User: The target is the alpha subunit of archaeal translation initiation factor IF-2, possibly a single domain of it. These are the two starting sequences.
Target: MFYKKKGLPEENSIVLCTVKKILFHSIFVDLDEYQNQDGMIHISEIAPGRIRNIRDYVAEGKKLVCLVLRVDTEKKQVDLSLRRVPMSLRNRKNEEYKQEVKSEKLLEYIGKELKTDLKGAYERIGIKLMDHFGLLQIAFNEISANGYEAIKELKFPKIEADVLVKIVQDKIKPIEINVDSILTLESFSETGVEDIKESLKAGEEFAKKNDIKIVIRYISAPKYQIEVFSNDYKVAEEQMEEVNEVISKEIKKRKGFFEATKKK
Binder, a 73-residue minibinder and the first reference: DEREELIEDMRELFREMRPTIRRFRRREREELMEVFEEAINTDVEERDARSELMRMWRLYERFERRWRRRRRA

This is the structural model for those sequences.
């Protein structure tokens, strides 16, 4: 990537490294994500157990994912561990970096539409996004979902904001998640079928009025499935509860029974 | 124990750098030797030995970069 962070990494963070020098008991690495920063891995932190030769595990030029053990800011010393990074964190870090490289390419494309190069795109747009969101990929996902609202506080000039939002929403589709549950509706009145229909309709009307995306499907008497779609799992769960409460109140007003059971 | 390992690493690093160090300016070579001698002759703690090893490596890289720039000119 073109962009590199200033300063030193935080203790306990996961960082990308490139092996620069292998000695009998130590490895020197570059911190690929940071400007002019390096670190050291002691032989005891390369793999569990006794190591006869460091070169059996690593080679100069190899990319590593390491845990930051200690940072001495006065001496600018970063002590790292390879062996303490579980495979799940290694895979997550590699995927995160891969996505950030793709996001940088999108930022370069945005820069071209503003008649500037990648450096200019970072200076005018990218650094502000990273300072606020942490990562370009996170920023672009937020812009994809929420448009101008996602960047309102960053106070971009209108031309830059227009190009940024337009291109991101054209190239990146919002993440859509859903939550679902099983509804049980029963009516004990002579007009039971109609009471159930009107109760479900009340839930659907509430959802429409409040811009909540739902789908209700018949399964088998007395069960229905409700799905609520959103870009945030917690929001979807809250919206589900709101819709279910409306349905519950309506069927109970009609002297019926309501129960909702969440899927795991 | 780790201190002795780090001192051994310093000696290894210096041995490997020697062919390139010959090409450095006299002041640069003297500065590297001072760092190496200070690290070996001072009864430093294990933590300080890590710092001295890193200091040697960084200084070497800086002077190697300068030498490469001079070679291009």
């Amino acid at each position: 990537m073109f962009y590199k962070k200033k300063g030193l990494p935080e203790e306990n963070s996961i960082v990308l490294c490139t092996v620069k020098k292998i000695l009998f008991h130590s490895i020197f690495v570059d911190l690929d994500e940071y400007q002019n920063q390096d670190g050291m891995i002691h032989i005891s932190e390369i793999a569990p157990g006794r190591i006869r030769n460091i070169r059996d595990y690593v080679a100069e030029g190899k990319k590593l994912v390491c845990l930051v053990l200690r940072v001495d800011t006065e001496k600018k010393q970063v002590d790292l561990s390879l062996r303490r990074v579980p495979m799940s964190l290694r895979n997550r870090k590699n995927e995160e970096y891969k996505q950030e490289v793709k996001s940088e390419k999108l930022l370069e494309y945005i820069g071209k539409e503003l008649k500037t190069d990648l450096k200019g795109a970072y200076e005018r747009i990218g650094i502000k996004l990273m300072d606020h969101f942490g990562l370009l990929q996170i920023a672009f996902n937020e812009i994809s979902a929420n448009g101008y609202e996602a960047i309102k506080e960053l106070k971009f000039p209108k031309i830059e904001a227009d190009v940024l939002v337009k291109i991101v929403q054209d190239k990146i589709k919002p993440i859509e998640i859903n939550v679902d549950s099983i509804l049980t509706l029963e009516s004990f009145s002579e007009t039971g079928v109609e009471d159930i229909k009107e109760s479900l309709k009340a839930g659907e009307e509430f959802a429409k009025k409040n811009d909540i995306k739902i789908v209700i499907r018949y399964i088998s008497a007395p069960k229905y499935q409700i799905e609520v779609f959103s870009n945030d799992y917690k929001v979807a769960e809250e919206q589900m509860e709101e819709v279910n409460e409306v349905i519950s109140k309506e069927i109970k007003k009609r002297k019926g029974f309501f129960e909702a059971t969440k899927k795991k | 124990d780790e201190r002795e390992e780090l001192i051994e690493d310093m000696r290894e690093l210096f041995r490997e750098m020697r062919p390139t160090i010959r090409r450095f300016r006299r002041r640069e070579r003297e500065e590297l030797m001072e760092v190496f001698e200070e690290a070996i002759n001072t009864d430093v703690e294990e933590r300080d030995a890590r710092s001295e090893l890193m200091r040697m490596w960084r200084l070497y890289e800086r002077f190697e970069r300068r030498w490469r720039r001079r070679r291009r000119a």
The structures and the binding outcomes are all computed; no laboratory affinity measurement backs them. What does the mutant Asp9Ser/Leu53Phe do, with one substitution in helix 1 and one in helix 3?

Model: It is predicted to bind far worse, so the reference stays. In the reference, binder Asp9 hydrogen-bonds to target His25 and Ser26 and to the backbone of Phe24, His25 and Ser26, while binder Leu53 rests against target Leu23 and Phe28. The model gives neither new side chain a trustworthy placement. Losing the negative charge at 9 may contribute, but the pair doesn't separate the two effects.

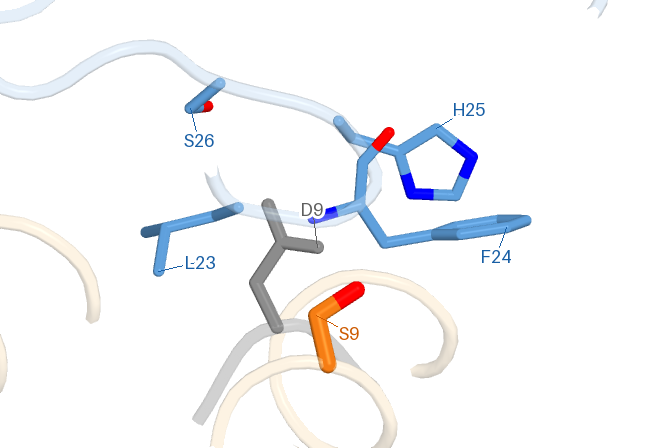
Close-up of Asp9Ser near target Leu23, Phe24, His25 and Ser26, with the old side chain gray, the new one orange and the target blue. Throughout, dashed lines are the polar contacts of just the one model drawn; a bond that most other predictions lack is treated as absent in the text.

User: And Glu2Asp/Leu13Tyr, both in helix 1?

Model: Predicted binding is far weaker, and the reference is kept. Glu2 lies against target His42, whereas the shorter Asp2 holds no lasting contact, perhaps for want of reach. Leu13 covers target Lys21 and Leu23; Tyr13 keeps only Leu23. Elsewhere, binder Arg50 loses its salt bridge with target Asp79, and Glu8 comes away from Phe24.

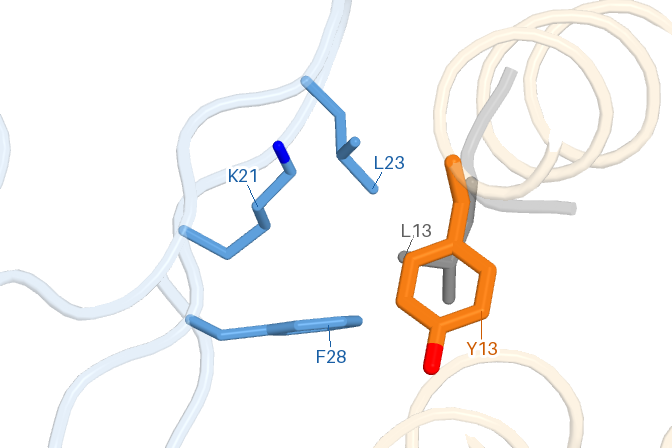
Close-up of Leu13Tyr near target Lys21, Leu23 and Phe28.

User: What about Glu2Lys/Met54Ala, in helices 1 and 3?

Model: The modelled interaction is about as strong as before, so the reference doesn't change. Lys2 still sits against target His42. Met54 covers target Phe28, Asp38, Gly39 and Met40, while the much smaller Ala54 only grazes Phe28 and Gln77. New contacts from binder Arg50 to Gln77 and from Trp57 to Lys20 may offset that loss.

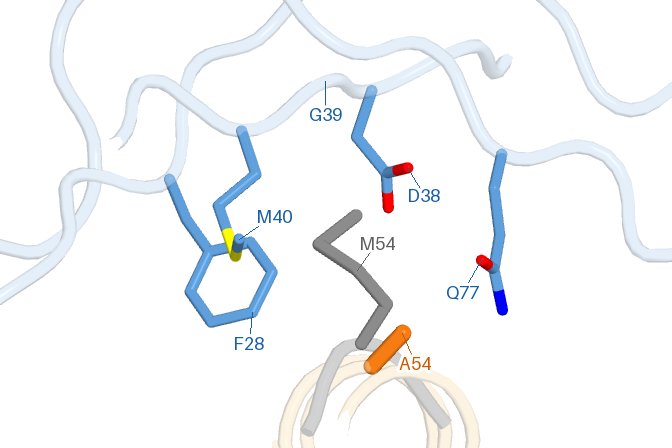
Close-up of Met54Ala near target Phe28, Asp38, Gly39, Met40 and Gln77.

User: How does Asp9Asn/Leu13Trp fare, back in helix 1?

Model: The modelled interface deteriorates badly, and the reference stands. Asn9 is close to Asp in size but uncharged, which may matter beside the hydrogen bonds Asp9 makes to target residues 24 to 26. Trp13 is far bulkier than the Leu that covers Lys21 and Leu23. Neither is placed reliably, so the blame can't be divided.

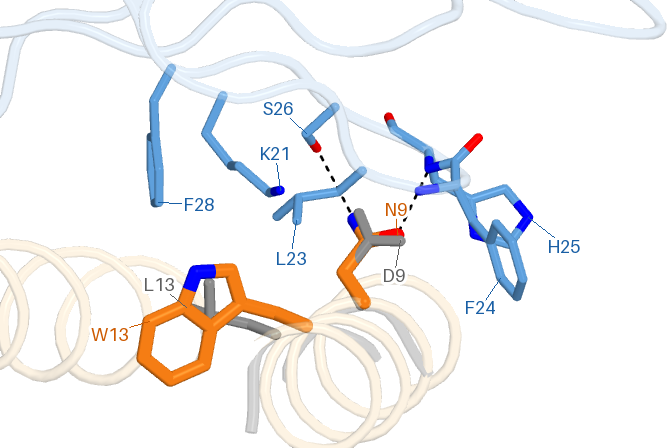
Close-up of Asp9Asn and Leu13Trp near target Lys21, Leu23, Phe24, His25, Ser26 and Phe28.

User: Next, Glu2Leu/Asp48Glu, in helix 1 and a loop?

Model: This mutant is predicted to bind worse, and the reference remains. Glu48 keeps the salt bridge that Asp48 makes with target Lys75, as its matching charge allows. Leu2, however, only brushes His42. The salt bridge from binder Arg50 to target Asp79 also disappears, as does Glu8's contact with Phe24; these losses may weigh on the result.

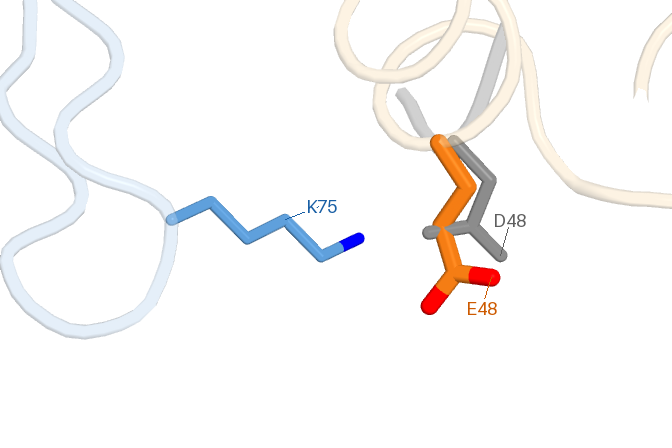
Close-up of Asp48Glu near target Lys75.

User: Does Glu8Met/Asp9Tyr help, at neighboring positions in helix 1?

Model: No, it is predicted to impair binding severely, leaving the reference in place. Glu8 touches target Phe24 and His25, next to Asp9's hydrogen bonds. Tyr9 is large and uncharged, so it probably can't stand in for Asp. With both new side chains modelled unreliably, Met8's own effect stays unknown.

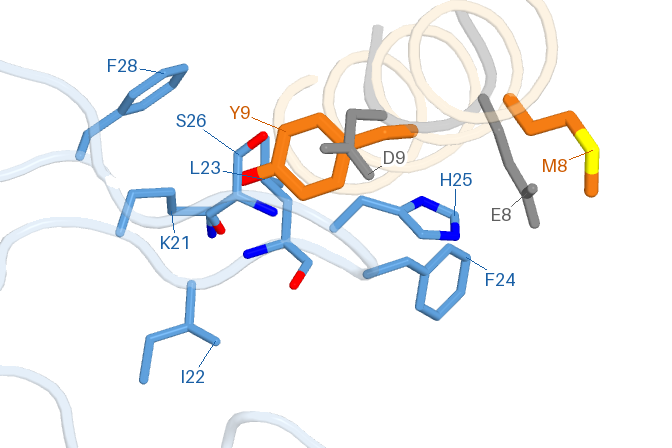
Close-up of Glu8Met and Asp9Tyr, laid onto the earlier design's pose, near target Lys21, Ile22, Leu23, Phe24, His25, Ser26 and Phe28.

User: What happens with Glu12Gln/Arg47Phe, in helix 1 and a loop?

Model: Predicted binding is essentially unchanged, and the reference is retained. Gln12 does all that Glu12 does: it lies against target Leu23 and Phe24 and hydrogen-bonds to the backbone of Phe24. The two are similar in size and both polar, so the charge seems dispensable here. Arg47 had only a slight contact with Gln77, and Phe47 has no stable one.

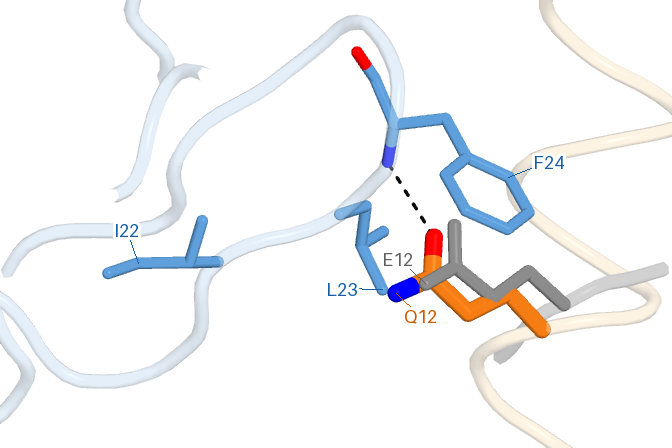
Close-up of Glu12Gln near target Ile22, Leu23 and Phe24.

User: And Glu12Phe/Trp57Glu, in helices 1 and 3?

Model: The modelled interaction gets much weaker, so the reference holds. Trp57 spreads over target Lys21 and Phe28; Glu57 lacks that broad aromatic surface, a likely handicap. Phe12 also has no polar group with which to replace Glu12's hydrogen bond to Phe24. The prediction for this mutant is too uncertain to show its actual contacts.

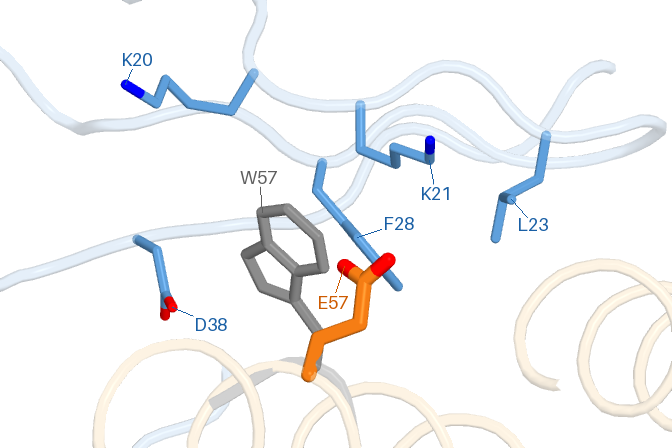
Close-up of Trp57Glu, laid onto the earlier design's pose, near target Lys20, Lys21, Leu23, Phe28 and Asp38.

User: How about Ser51Trp/Arg58Tyr, both in helix 3?

Model: It is predicted to bind worse, and the reference is unchanged. Trp51 gains broad contact with target Asp38, Gly39, Met40, Gln77 and Val78, plus a hydrogen bond to Asp79. But the whole pose shifts, and helix 1 loses contacts at Glu2, Glu5 and Glu8. Arg58 had a salt bridge with target Asp38; Tyr58, which has no charge to offer, touches Lys20 instead.

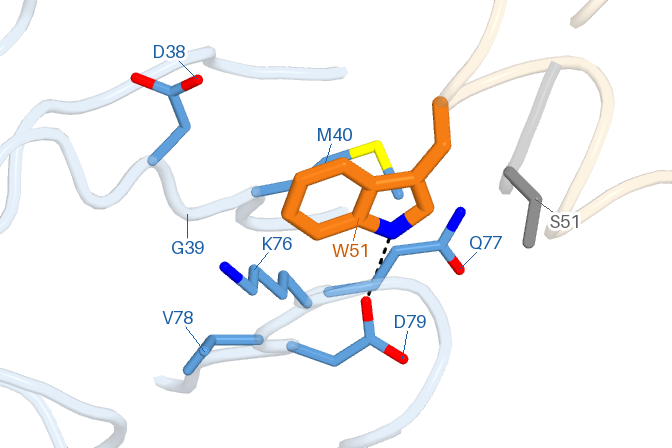
Close-up of Ser51Trp near target Asp38, Gly39, Met40, Lys76, Gln77, Val78 and Asp79.

User: Arg50Leu/Arg58Tyr also changes helix 3. What does it do?

Model: Predicted binding falls sharply, and the reference survives. Arg50 pairs with target Asp79 and Arg58 with Asp38, so this mutant removes two positive charges facing acidic residues. That is a plausible cause, though the new side chains have no dependable modelled position.

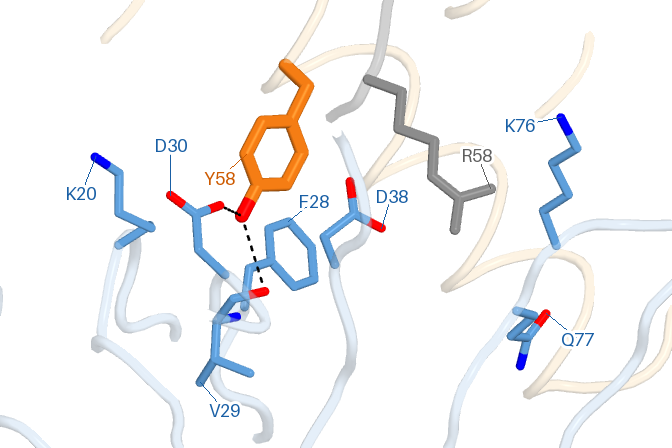
Close-up of Arg58Tyr near target Lys20, Phe28, Val29, Asp30, Asp38, Lys76 and Gln77.

User: What of Glu12Arg/Leu53Asp, in helices 1 and 3?

Model: The modelled interface is much poorer, and the reference persists. Leu53 sits against target Leu23 and Phe28, a greasy setting where a charged Asp is probably unwelcome. Arg12 reverses the charge beside Leu23 and Phe24. The two changes come together and neither is confidently modelled, so their shares are unclear.

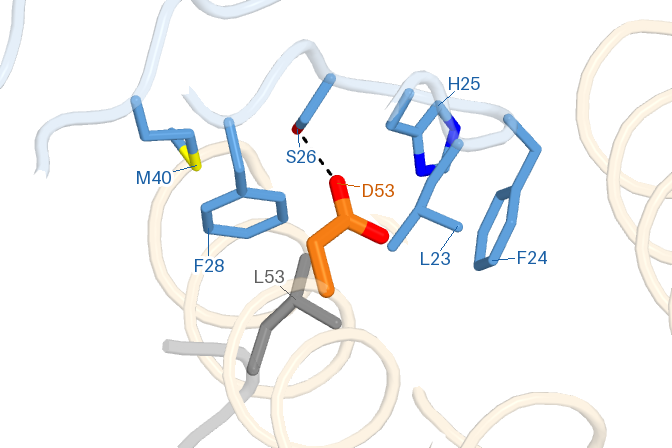
Close-up of Leu53Asp near target Leu23, Phe24, His25, Ser26, Phe28 and Met40.

User: And Leu6Tyr/Glu8Ala, in helix 1?

Model: Predicted binding is stronger, and this mutant becomes the reference, carrying both substitutions forward. Leu6 made only marginal contact with target Ser26 and Met40; Tyr6 settles against His42, perhaps helped by its larger aromatic ring. Ala8 gives up Phe24 and just reaches His25. In helix 3, Ser51 gains a hydrogen bond to Lys75, and Leu53 trades Leu23 for Met40.

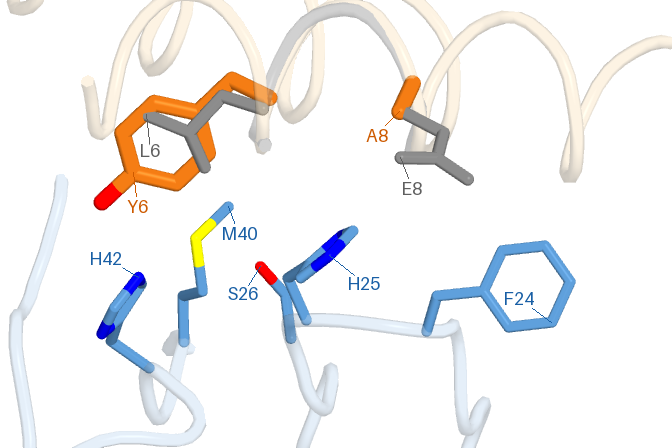
Close-up of Leu6Tyr and Glu8Ala near target Phe24, His25, Ser26, Met40 and His42.

User: On that new reference, what does Glu5Arg/Leu53Phe do, in helices 1 and 3?

Model: It is predicted to bind far worse, so the Tyr6/Ala8 design stays the reference. Glu5 touches target His25 and hydrogen-bonds to His42, while its backbone hydrogen-bonds to His25. Leu53 now lies against Phe28 and Met40, where Phe's extra bulk may be hard to fit. The model can't place either replacement securely, and the charge reversal at 5 could equally be at fault.

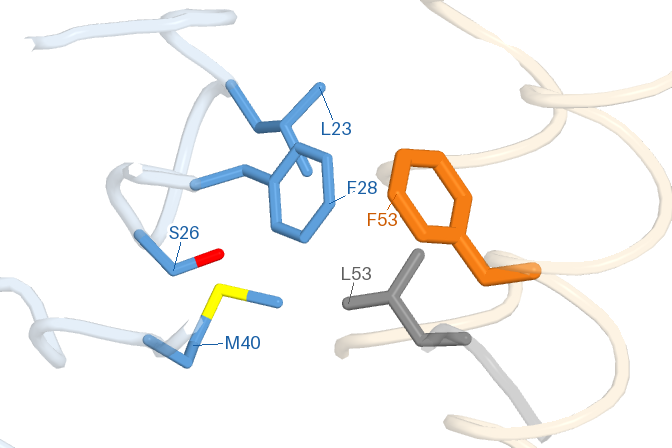
Close-up of Leu53Phe near target Leu23, Ser26, Phe28 and Met40.

User: What about Glu2Lys/Glu16Lys, both in helix 1?

Model: The predictions show no real change, and the reference stays. Lys2 again keeps its contact with target His42. Glu16 forms a salt bridge with target Lys21, which Lys16 gives up, ending near the target's Arg55, a like charge. New contacts from binder Met54 to Asp38 and Gln77 may compensate.

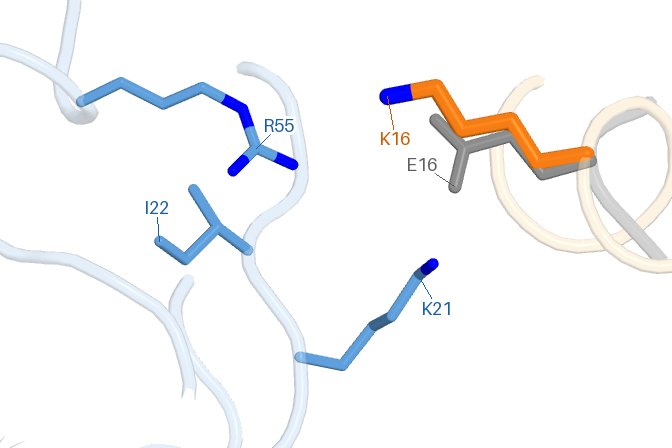
Close-up of Glu16Lys near target Lys21, Ile22 and Arg55.

User: And Glu12Gln/Met54Phe, in helices 1 and 3?

Model: The modelled interface improves, and both substitutions join the reference. Phe54 keeps target Phe28, Gly39 and Met40 and adds Asp38 and Gln77, perhaps thanks to its larger aromatic side chain. Gln12 holds Leu23 and Phe24 and hydrogen-bonds to the backbone of Phe24. The salt bridge from binder Asp48 to Lys75 is lost, evidently without decisive cost.

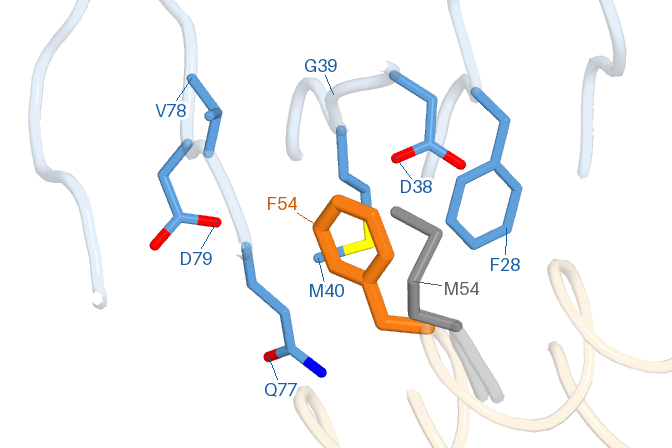
Close-up of Met54Phe near target Phe28, Asp38, Gly39, Met40, Gln77, Val78 and Asp79.

User: What does Phe36Tyr/Arg50Lys do, in helices 2 and 3?

Model: It is predicted to improve binding, and it becomes the reference. Lys50 retains the positive charge, the salt bridge with target Asp79 and the contact with Met40, though it lies near Arg70. Residue 36 has no stable target contact before or after. Small gains appear at Ser51, Leu53 and Trp57, but the contacts don't clearly explain the improvement.

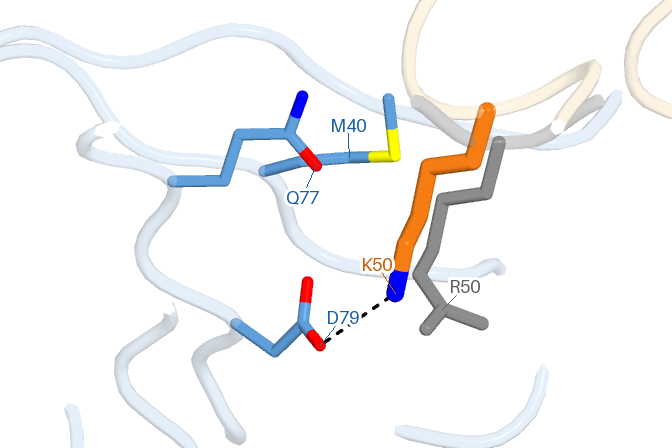
Close-up of Arg50Lys near target Met40, Gln77 and Asp79.

User: Which design is best overall, then?

Model: This last mutant, which combines Leu6Tyr, Glu8Ala, Glu12Gln, Phe36Tyr, Arg50Lys and Met54Phe. Its predicted binding is far stronger than the starting design's.
Best design: DEREEYIADMRQLFREMRPTIRRFRRREREELMEVYEEAINTDVEERDAKSELFRMWRLYERFERRWRRRRRA

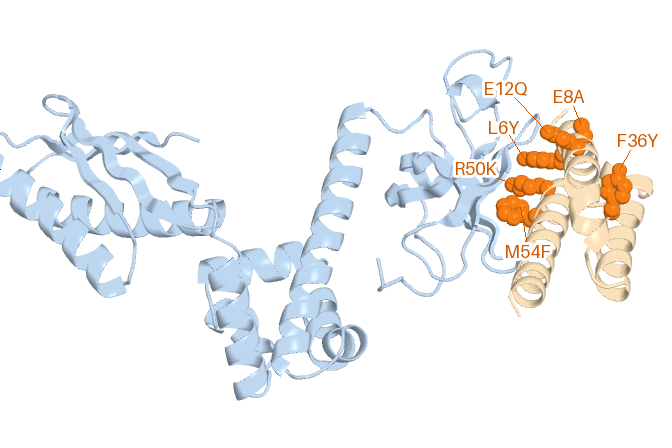
The whole final complex, with the target pale blue, the binder pale orange and the side chains that differ from the start shown as orange spheres.

User: So what does this target want from a binder?

Model: The predictions favor two helices working together. In helix 1, Asp9 looks most important: Ser, Asn and Tyr all coincide with large losses, though always alongside another change. Position 12 favors a polar side chain that can reach the backbone of Phe24; Gln serves, while Phe and Arg appear only in failing pairs. Leu13 suits Lys21 and Leu23 better than Tyr or Trp seem to, and an aromatic Tyr6 against His42 belongs to an improving pair.

In helix 3, position 50 favors a positive charge facing Asp79, and Arg58 does the same for Asp38; both mutants with Tyr58 do worse. Leu53 is best left medium-sized and greasy, since Phe and Asp both accompany steep losses. Position 54 favors a broad side chain such as Phe over Phe28 and Met40, and Trp57 should probably stay aromatic.

Some positions are forgiving. Lys is tolerated at 2, and Glu16's salt bridge looks dispensable. What to avoid is removing charge at 9, 50 or 58, putting charge at 53, or adding bulk that may shift the pose, as the mutant with Trp51 does. Since most substitutions were tested in pairs, these remain leanings, not proofs.